# Designing a minibinder for an FeS cluster biogenesis domain-containing protein

The target, an FeS cluster biogenesis domain-containing protein or one domain of it, has this sequence: MQIHFDEGATEKIQPHLGDDKKLLLTFEDGVGPYSQHAMIHMQVQFSLNVVKASDPATDYDTEIDSNLGPILIKGYSQEDLNAHMNVHFNKTLNTLVLSGDGGDIDTNMGFIDFTEANGVRNNPAR

The starting binder, a 90-residue helical minibinder, has this one: SILTKKELQIKGHKMYKVLRNVFKKYGITKFSEEQIELFMNFMAVFNEEEMELEVLIRILEEFLEKLRGLFPEEVVDEIAERARGVMREN

Folding the sequences together gives this model.
């Protein structure tokens, strides 16, 4: 299982990364410390999260490969993912699009950097 | 029996999908502040460290009773059927 971030998505995400950070892909089901928006849209919805390497992620028990490094996921969310995935930045809509082998998975994937000052509180709900 | 944190998270994920799938089936895509608060309070239960299954079932039944005040009976009946199925799974 792997994700490829295109040039536009990489430009948005890479400045947030670092050796003291880790990258999570969160299914927004309301479960766990980083899922915040499960009931707003009632759809399959994901958020890409940057957290400190030291932050708890015990429920993120599965690792997937990407061109931006390893990404941790909650293992049960794999049923909504594919073996080969892409993240594309849509410049017209200013959105991140997660797509896979069967087409789009989430046409407005969230991005939240929890390591920024006031990041959790300042990141908009989706 | 006592559900572990991981078992609660799995049931929480399955419960979220029950709600999403039933509401989507009936074309319900917008929710009031009261409805959203009810969903958030219910889903927060699955973030506990552990819980007895009987306690979780009782919380589910209380949640379903509140849903009957906010959604058509047909919608709530289908949620209840599927949600009770989730509680019977390992």
């Amino acid at each position: 299982m792997q994700i490829h971030f295109d040039e536009g998505a990489t430009e948005k995400i890479q400045p947030h990364l670092g050796d003291d950070k880790k990258l999570l892909l969160t299914f927004e089901d309301g479960v766990g410390p980083y899922s915040q928006h499960a009931m707003i849209h009632m759809q399959v919805q994901f958020s890409l999260n940057v957290v400190k390497a030291s932050d708890p992620a015990t429920d993120y028990d599965t690792e997937i490969d990407s061109n931006l490094g390893p990404i941790l996921i909650k293992g049960y969310s794999q049923e909504d993912l594919n073996a080969h995935m892409n993240v594309h930045f849509n410049k017209t809509l200013n959105t991140l699009v997660l797509s896979g082998d069967g087409g789009d998975i989430d046409t407005n994937m969230g991005f939240i950097d929890f390591t920024e000052a006031n990041g959790v509180r300042n990141n908009p709900a989706r | 029996s006592i559900l572990t944190k991981k078992e609660l998270q799995i049931k929480g994920h399955k419960m979220y999908k029950v709600l999403r799938n039933v509401f989507k089936k009936y074309g319900i895509t917008k929710f009031s502040e009261e409805q959203i608060e009810l969903f958030m309070n219910f889903m927060a239960v699955f973030n506990e460290e552990e819980m007895e299954l009987e306690v979780l079932i009782r919380i589910l039944e209380e949640f379903l009773e509140k849903l009957r005040g906010l959604f058509p009976e047909e919608v709530v009946d289908e949620i209840a059927e599927r949600a009770r199925g989730v509680m019977r799974e390992n």

The site combines acidic target residues (D29, D59, D61, E79, D80) with nonpolar ones (F27, V31, Y76) and a loop carrying M39 and M42. The binder meets it mainly through helix 1, with further contacts from helix 2 and the connecting loop. All structures and binding effects here are computed, and only experiments could confirm them. Each mutant is compared with the parent sequence, the best design up to that point.

## Helix 2 and the target's loops

Could N47R boost affinity for the target? No, it is predicted to reduce it. In binder helix 2, N47 hydrogen-bonds to the backbone of target G30 and G32. The mutant has no reliable bound structure, so one can only infer that a long, positive arginine suits this glycine-rich loop poorly. The parent sequence stays.

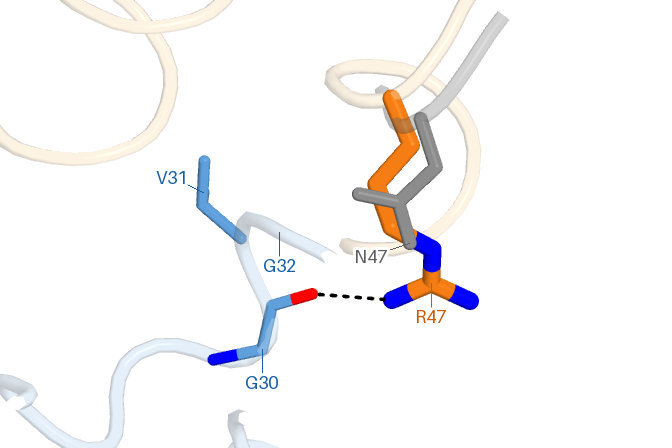
N47R beside target G30, V31 and G32, with the old side chain gray, the new one orange and target residues blue. In every panel, a dashed line is a polar contact in that particular model; the text follows the consensus of the predictions, so the two can differ.

If K6R+G12A+N47I were built, would it beat the parent sequence? Probably not; its predicted binding falls short, and it is dropped. In binder helix 1, K6 forms a salt bridge with target D61, and G12 grazes target V31. Isoleucine cannot repeat the side-chain hydrogen bonds of binder N47, but with three substitutions and an uncertain pose, the cause remains open.

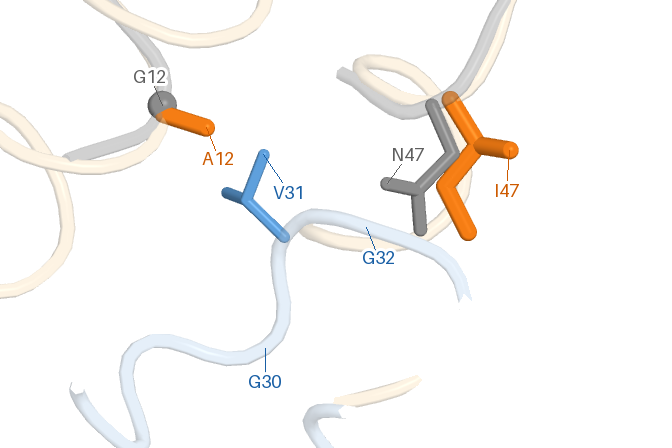
N47I and G12A, laid onto the earlier design's pose, near target G30, V31 and G32.

Is K5R+I36M+A83M worth synthesizing for tighter binding? Yes, it is predicted to bind better, and it becomes the parent sequence. None of the three old side chains holds a steady target contact. Now binder R5 in helix 1 pairs with target D59, and binder M36 in helix 2 rests against target M39. Binder M83 in helix 4 still makes no lasting contact. Either new interaction could help, but this mutant cannot separate them.

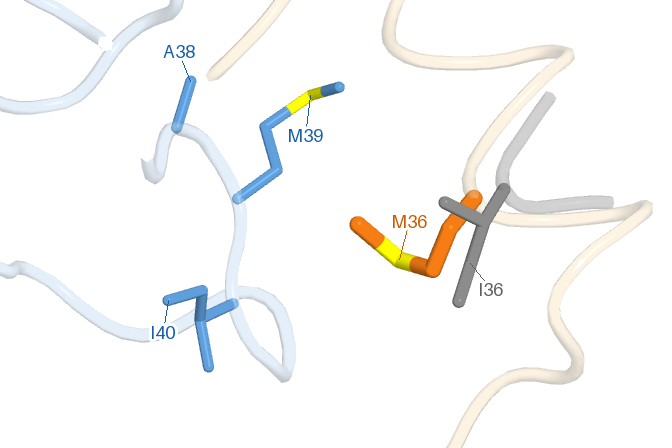
I36M near target A38, M39 and I40.

Does M40R hurt or help binding? Neither, by the prediction, so it is not kept. Binder M40 in helix 2 only brushes target A38, and arginine finds no steady partner. There seems to be little contact here to lose.

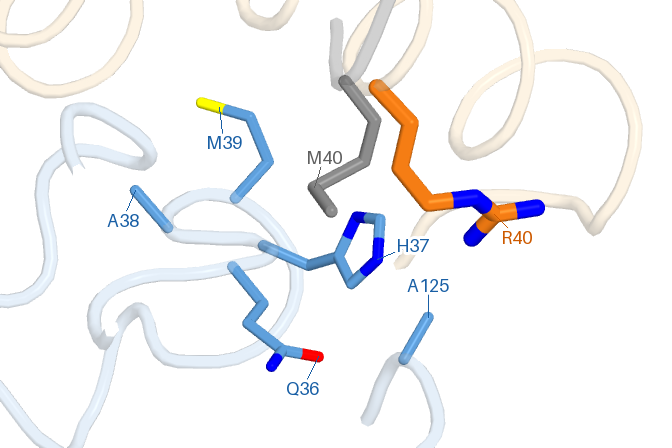
M40R near target Q36, H37, A38 and M39.

Is F39V a gain or a loss? Seemingly a wash in predicted binding, and the parent sequence stands. Binder F39 in helix 2 lies against target M39 and M42, while the smaller valine reaches only M42. Binder Y16 also loses target M39, but binder I10 gains target Y76, which may compensate.

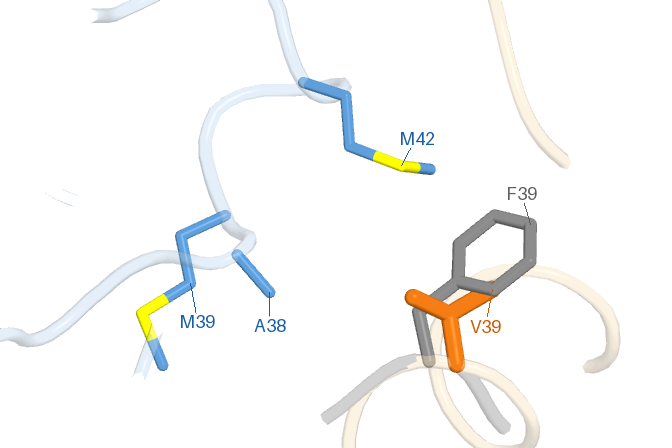
F39V near target A38, M39 and M42.

## The middle of helix 1

Does Y16K improve, impair or maintain binding? It is predicted to impair it severely and is discarded. Binder Y16 nestles against target F27, D29 and M39 and hydrogen-bonds to the backbone of target Q43. With lysine, no dependable complex emerges. A flexible, charged chain probably cannot replace a broad ring tipped with a hydroxyl.

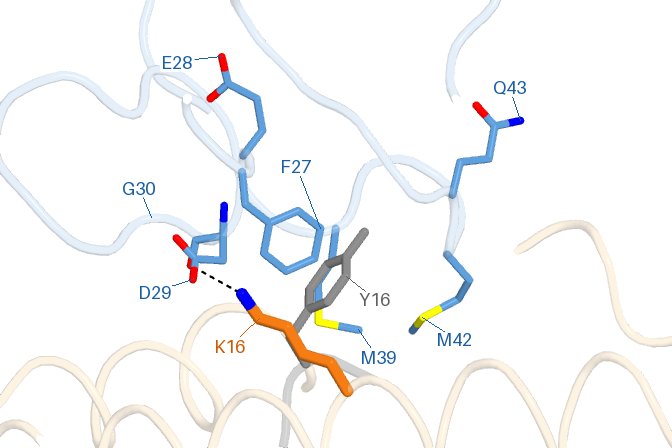
Y16K among target F27, D29, M39 and Q43.

Could K17A strengthen binding? No, predicted binding drops sharply, and lysine stays. Binder K17 forms salt bridges with E79 and D80 on a target helix. Alanine has neither the charge nor the reach for them, which plausibly explains why the mutant has no well-defined pose.

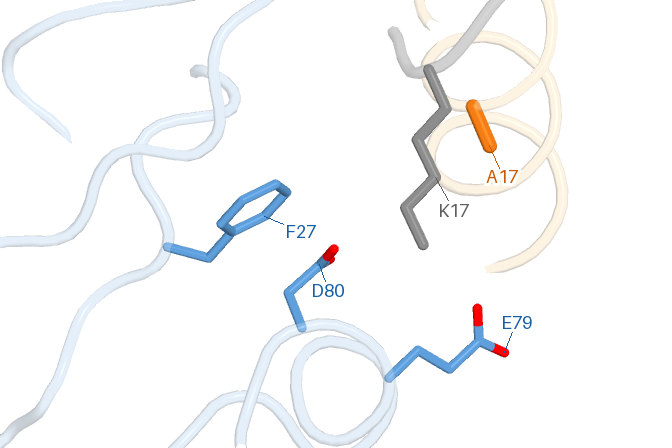
K17A near target F27, E79 and D80.

Would K17Y, if made, outdo the parent sequence? Probably not; it is predicted to bind worse and is set aside. Tyrosine is large and can hydrogen-bond, but it cannot form salt bridges with target E79 and D80, and the pose is again uncertain. Size alone seems unable to replace the positive charge.

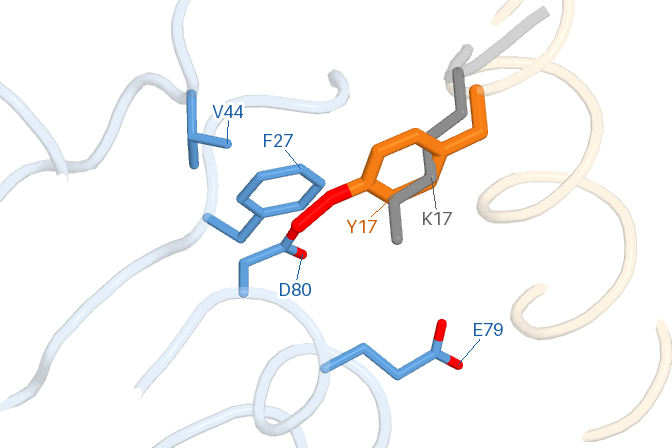
K17Y near target F27, V44, E79 and D80.

## Contacts around the edges of the site

Is R5F worth making for a tighter binder? Probably not; computed binding looks unchanged, so arginine stays. The salt bridge from binder R5 to target D59 gives way to a ring lying against target D59 and R126. Binder Q9 gains a hydrogen bond to target K74 and binder K17 touches target F27, while binder M43 loses target M39. These exchanges appear to cancel.

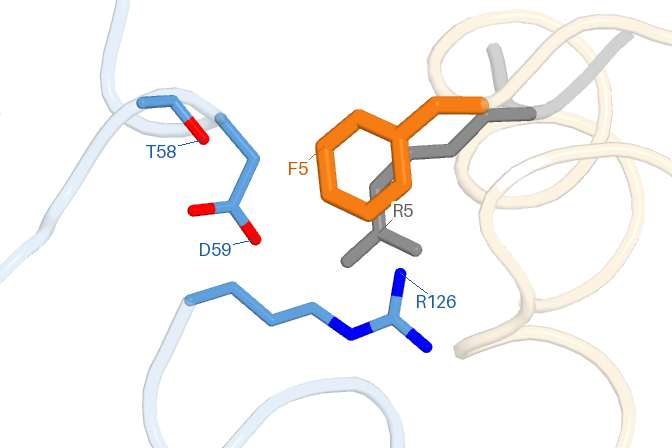
R5F near target T58, D59 and R126.

Does F39Q help binding or hurt it? Neither, in the model, and it is not adopted. Glutamine touches target I40 in place of M39 and M42. Binder Y16 loses its hydrogen bond to target Q43, and binder R20 leaves target M42. The contacts do not explain why these losses cost so little, but like valine, glutamine suggests that binder position 39 is tolerant.

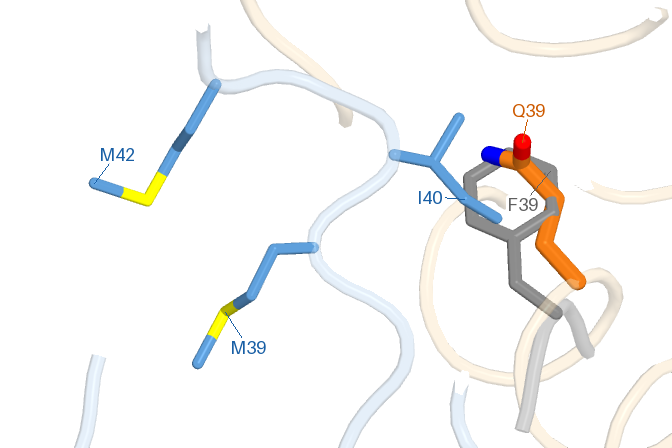
F39Q near target M39, I40 and M42.

Would you call R5K a gain or a loss? Seemingly neither; predicted binding is level, and R5 is retained. Lysine only skims target D59, where arginine makes a salt bridge. Since this reverses one of the three substitutions adopted together, their gain probably owes more to I36M, A83M or both.

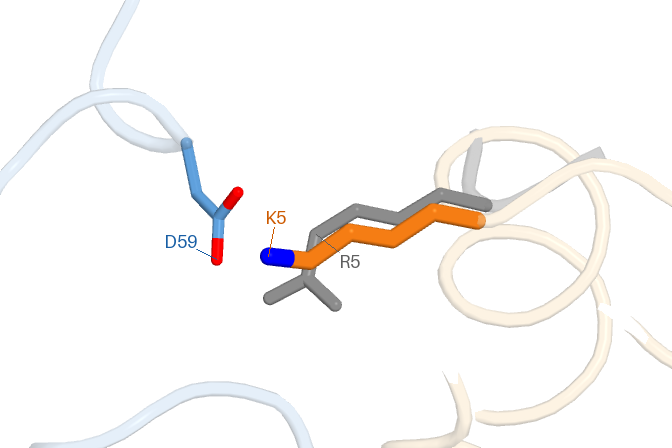
R5K beside target D59.

Is K17F+F31V likely to improve, impair or maintain binding? It is predicted to impair it and is dropped. Binder F17 rests on target F27, giving up the salt bridges to target E79 and D80. In the binder's loop, F31 lies against target H41 and M42, whereas valine hardly reaches H41. Binder L19 and F23 gain target I40, but binder R20 loses target M42 and binder F39 loses target M39. The missing charge fits the other position 17 mutants, though F31V may contribute.

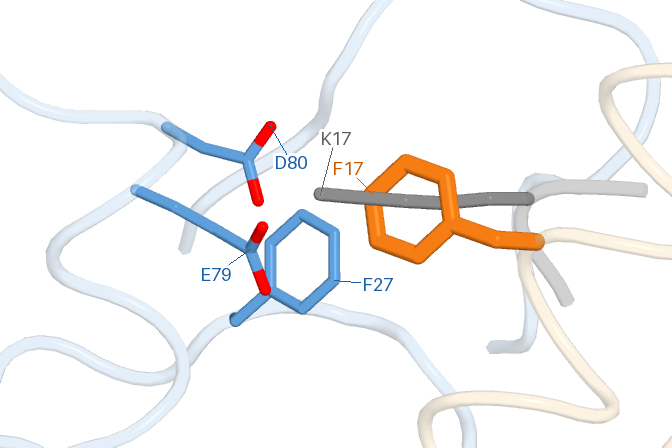
K17F near target F27, E79 and D80.

## Around the target's V31 loop

Could R5Y+F46I raise affinity? No, it is predicted to lower it greatly, and the parent sequence stays. Binder R5 pairs with target D59, and binder F46 in helix 2 only grazes target V31; the mutant has no trustworthy pose. Position 5 tolerates phenylalanine, so suspicion falls on F46I, perhaps through the binder's own packing, but neither substitution is tested alone.

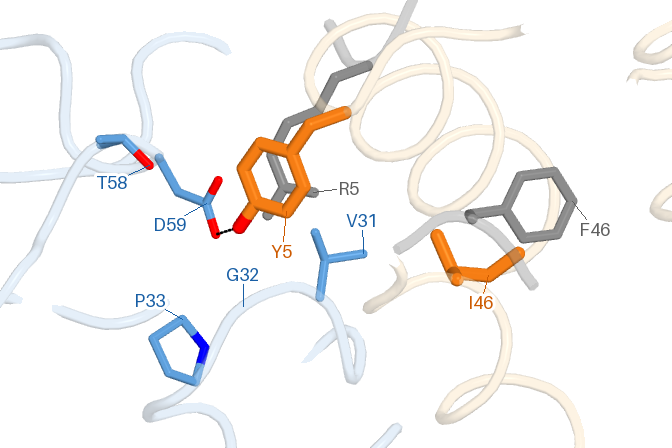
R5Y and F46I near target V31, G32, P33 and D59.

Supposing G12E were built, would it beat the parent sequence? Probably not; modelled binding is weaker, so glycine stays. Binder G12 sits just within reach of target V31, and the mutant's placement is unresolved. Glutamate may crowd this spot or be repelled by nearby target D29.

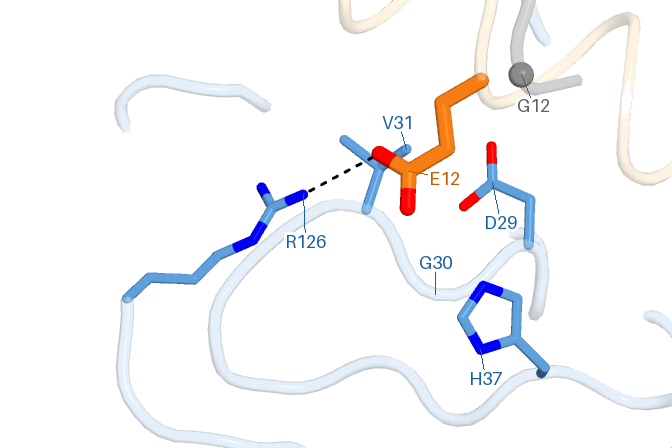
G12E near target D29, G30, V31 and R126.

Does F31M+N47D merit synthesis for tighter binding? Yes, predicted binding improves, and this becomes the parent sequence. Binder D47 keeps asparagine's contacts with target V31 and the G32 backbone but loses the G30 hydrogen bond. It adds a salt bridge to target R126, despite lying near the like charge of target D59.

Binder M31 keeps target H41 but lets go of M42. Binder Y16 moves its hydrogen bond from the backbone of target Q43 to that of M39 and joins binder L19 against target I40, while binder F39 loses both target methionines. The new salt bridge is an attractive explanation, though neither substitution is isolated.

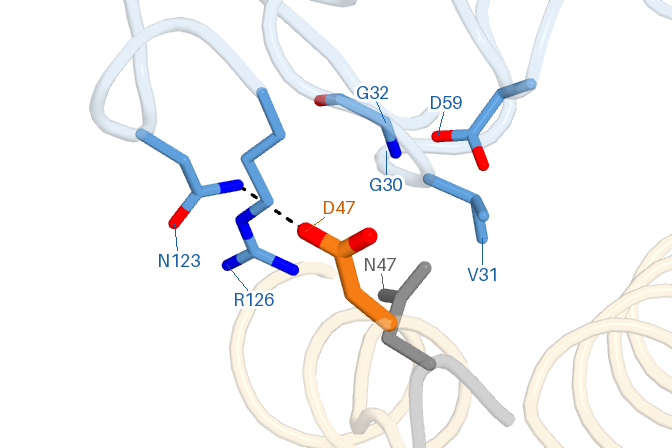
N47D near target G30, V31, G32, D59 and R126.

## The methionine loop and its flanks

Does M31V hurt or help? It hurts predicted binding, so methionine stays. Binder M31 reaches target H41, whereas valine holds no steady contact. Binder L19 and F23 also lose target I40, and binder Y16 loses its hydrogen bond to target M39. A longer side chain, such as methionine or phenylalanine, seems to support this stretch of the interface.

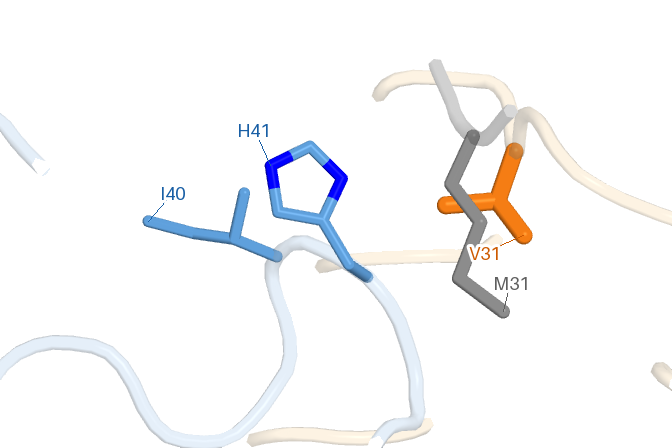
M31V near target I40 and H41.

Is R20L+D47F a gain or a loss? Seemingly a loss in computed binding, and it is not kept. In this parent sequence, binder R20 in helix 1 forms a salt bridge with target D80; leucine instead lies against target M39, M42, Q43 and V44. Binder F47 touches target V31 and Y76 but gives up the G32 hydrogen bond and R126 salt bridge. The pose shifts, and binder H13 loses its hydrogen bond to target E79. The added packing apparently fails to offset these losses.

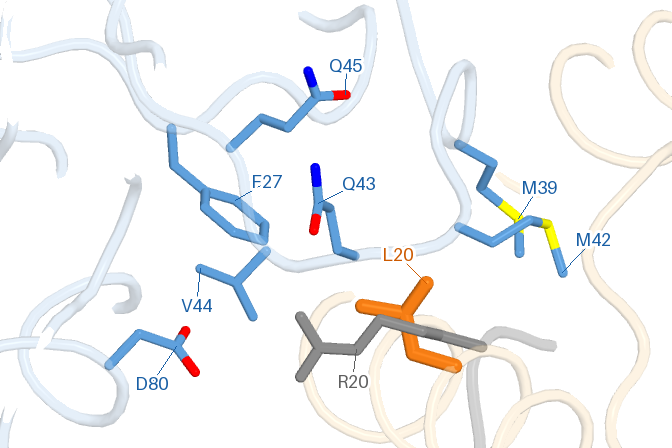
R20L near target M39, M42, Q43, V44 and D80.

Would M40W+D47Y+E49V improve, impair or maintain binding? It is predicted to impair it heavily and is discarded. Binder M40 now rests on target H37 and A38, binder D47 pairs with target R126, and E49, in a binder loop, brushes that same arginine. The mutant yields no credible complex. Removing two acids near target R126 could be costly, as could adding two bulky rings.

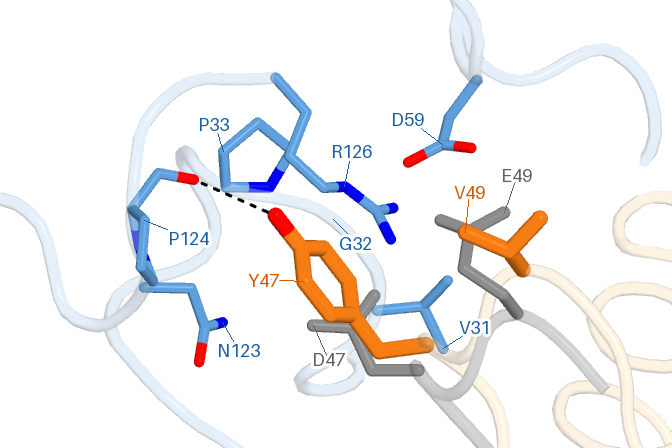
D47Y and E49V near target V31, G32, D59 and R126.

Could R20I boost affinity? Yes, the predicted gain is large, and the substitution is kept. Isoleucine trades the salt bridge with target D80 for packing against target M39, M42, Q43 and V44. Binder L19 and F23 gain target M39, and binder Y16 leaves target I40 and recovers its hydrogen bond to Q43. Although binder H13 and K17 lose their polar links to target E79, the nonpolar cluster seems to be worth more. Leucine reaches the same residues, hinting that D47F spoils the earlier pair, though leucine is never tested alone.

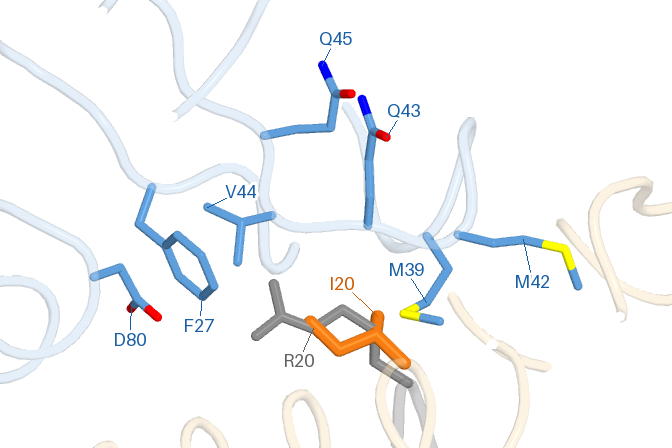
R20I near target M39, M42, Q43, V44 and D80.

## What this target wants from a binder

The best design carries K5R+R20I+F31M+I36M+N47D+A83M. Its modelled interface is confident, and it is predicted to bind far better than the starting binder.

Its sequence is: SILTRKELQIKGHKMYKVLINVFKKYGITKMSEEQMELFMNFMAVFDEEEMELEVLIRILEEFLEKLRGLFPEEVVDEIAERMRGVMREN

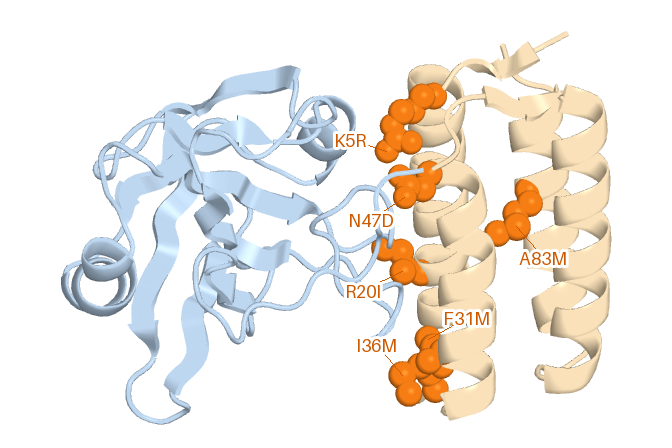
The whole final complex, with the target pale blue, the binder pale orange and the side chains that differ from the start as orange spheres.

The predictions favor an interface carried by binder helix 1. They favor tyrosine at 16 against target F27 and M39, positive lysine at 17 facing target D80, and nonpolar isoleucine at 20 against target M39, M42 and V44. Binder L19, F23 and a long side chain at 31 extend the cover over the target's methionines. At binder position 47, they favor a short hydrogen-bonding residue, with aspartate also able to pair with target R126.

Binder positions 5, 39 and 40 tolerate the single substitutions tried. The predictions argue against glutamate at 12, lysine at 16, uncharged residues at 17, valine at 31 and arginine at 47. Nonpolar or aromatic residues at 47 also look unfavorable, though they are seen only alongside other substitutions.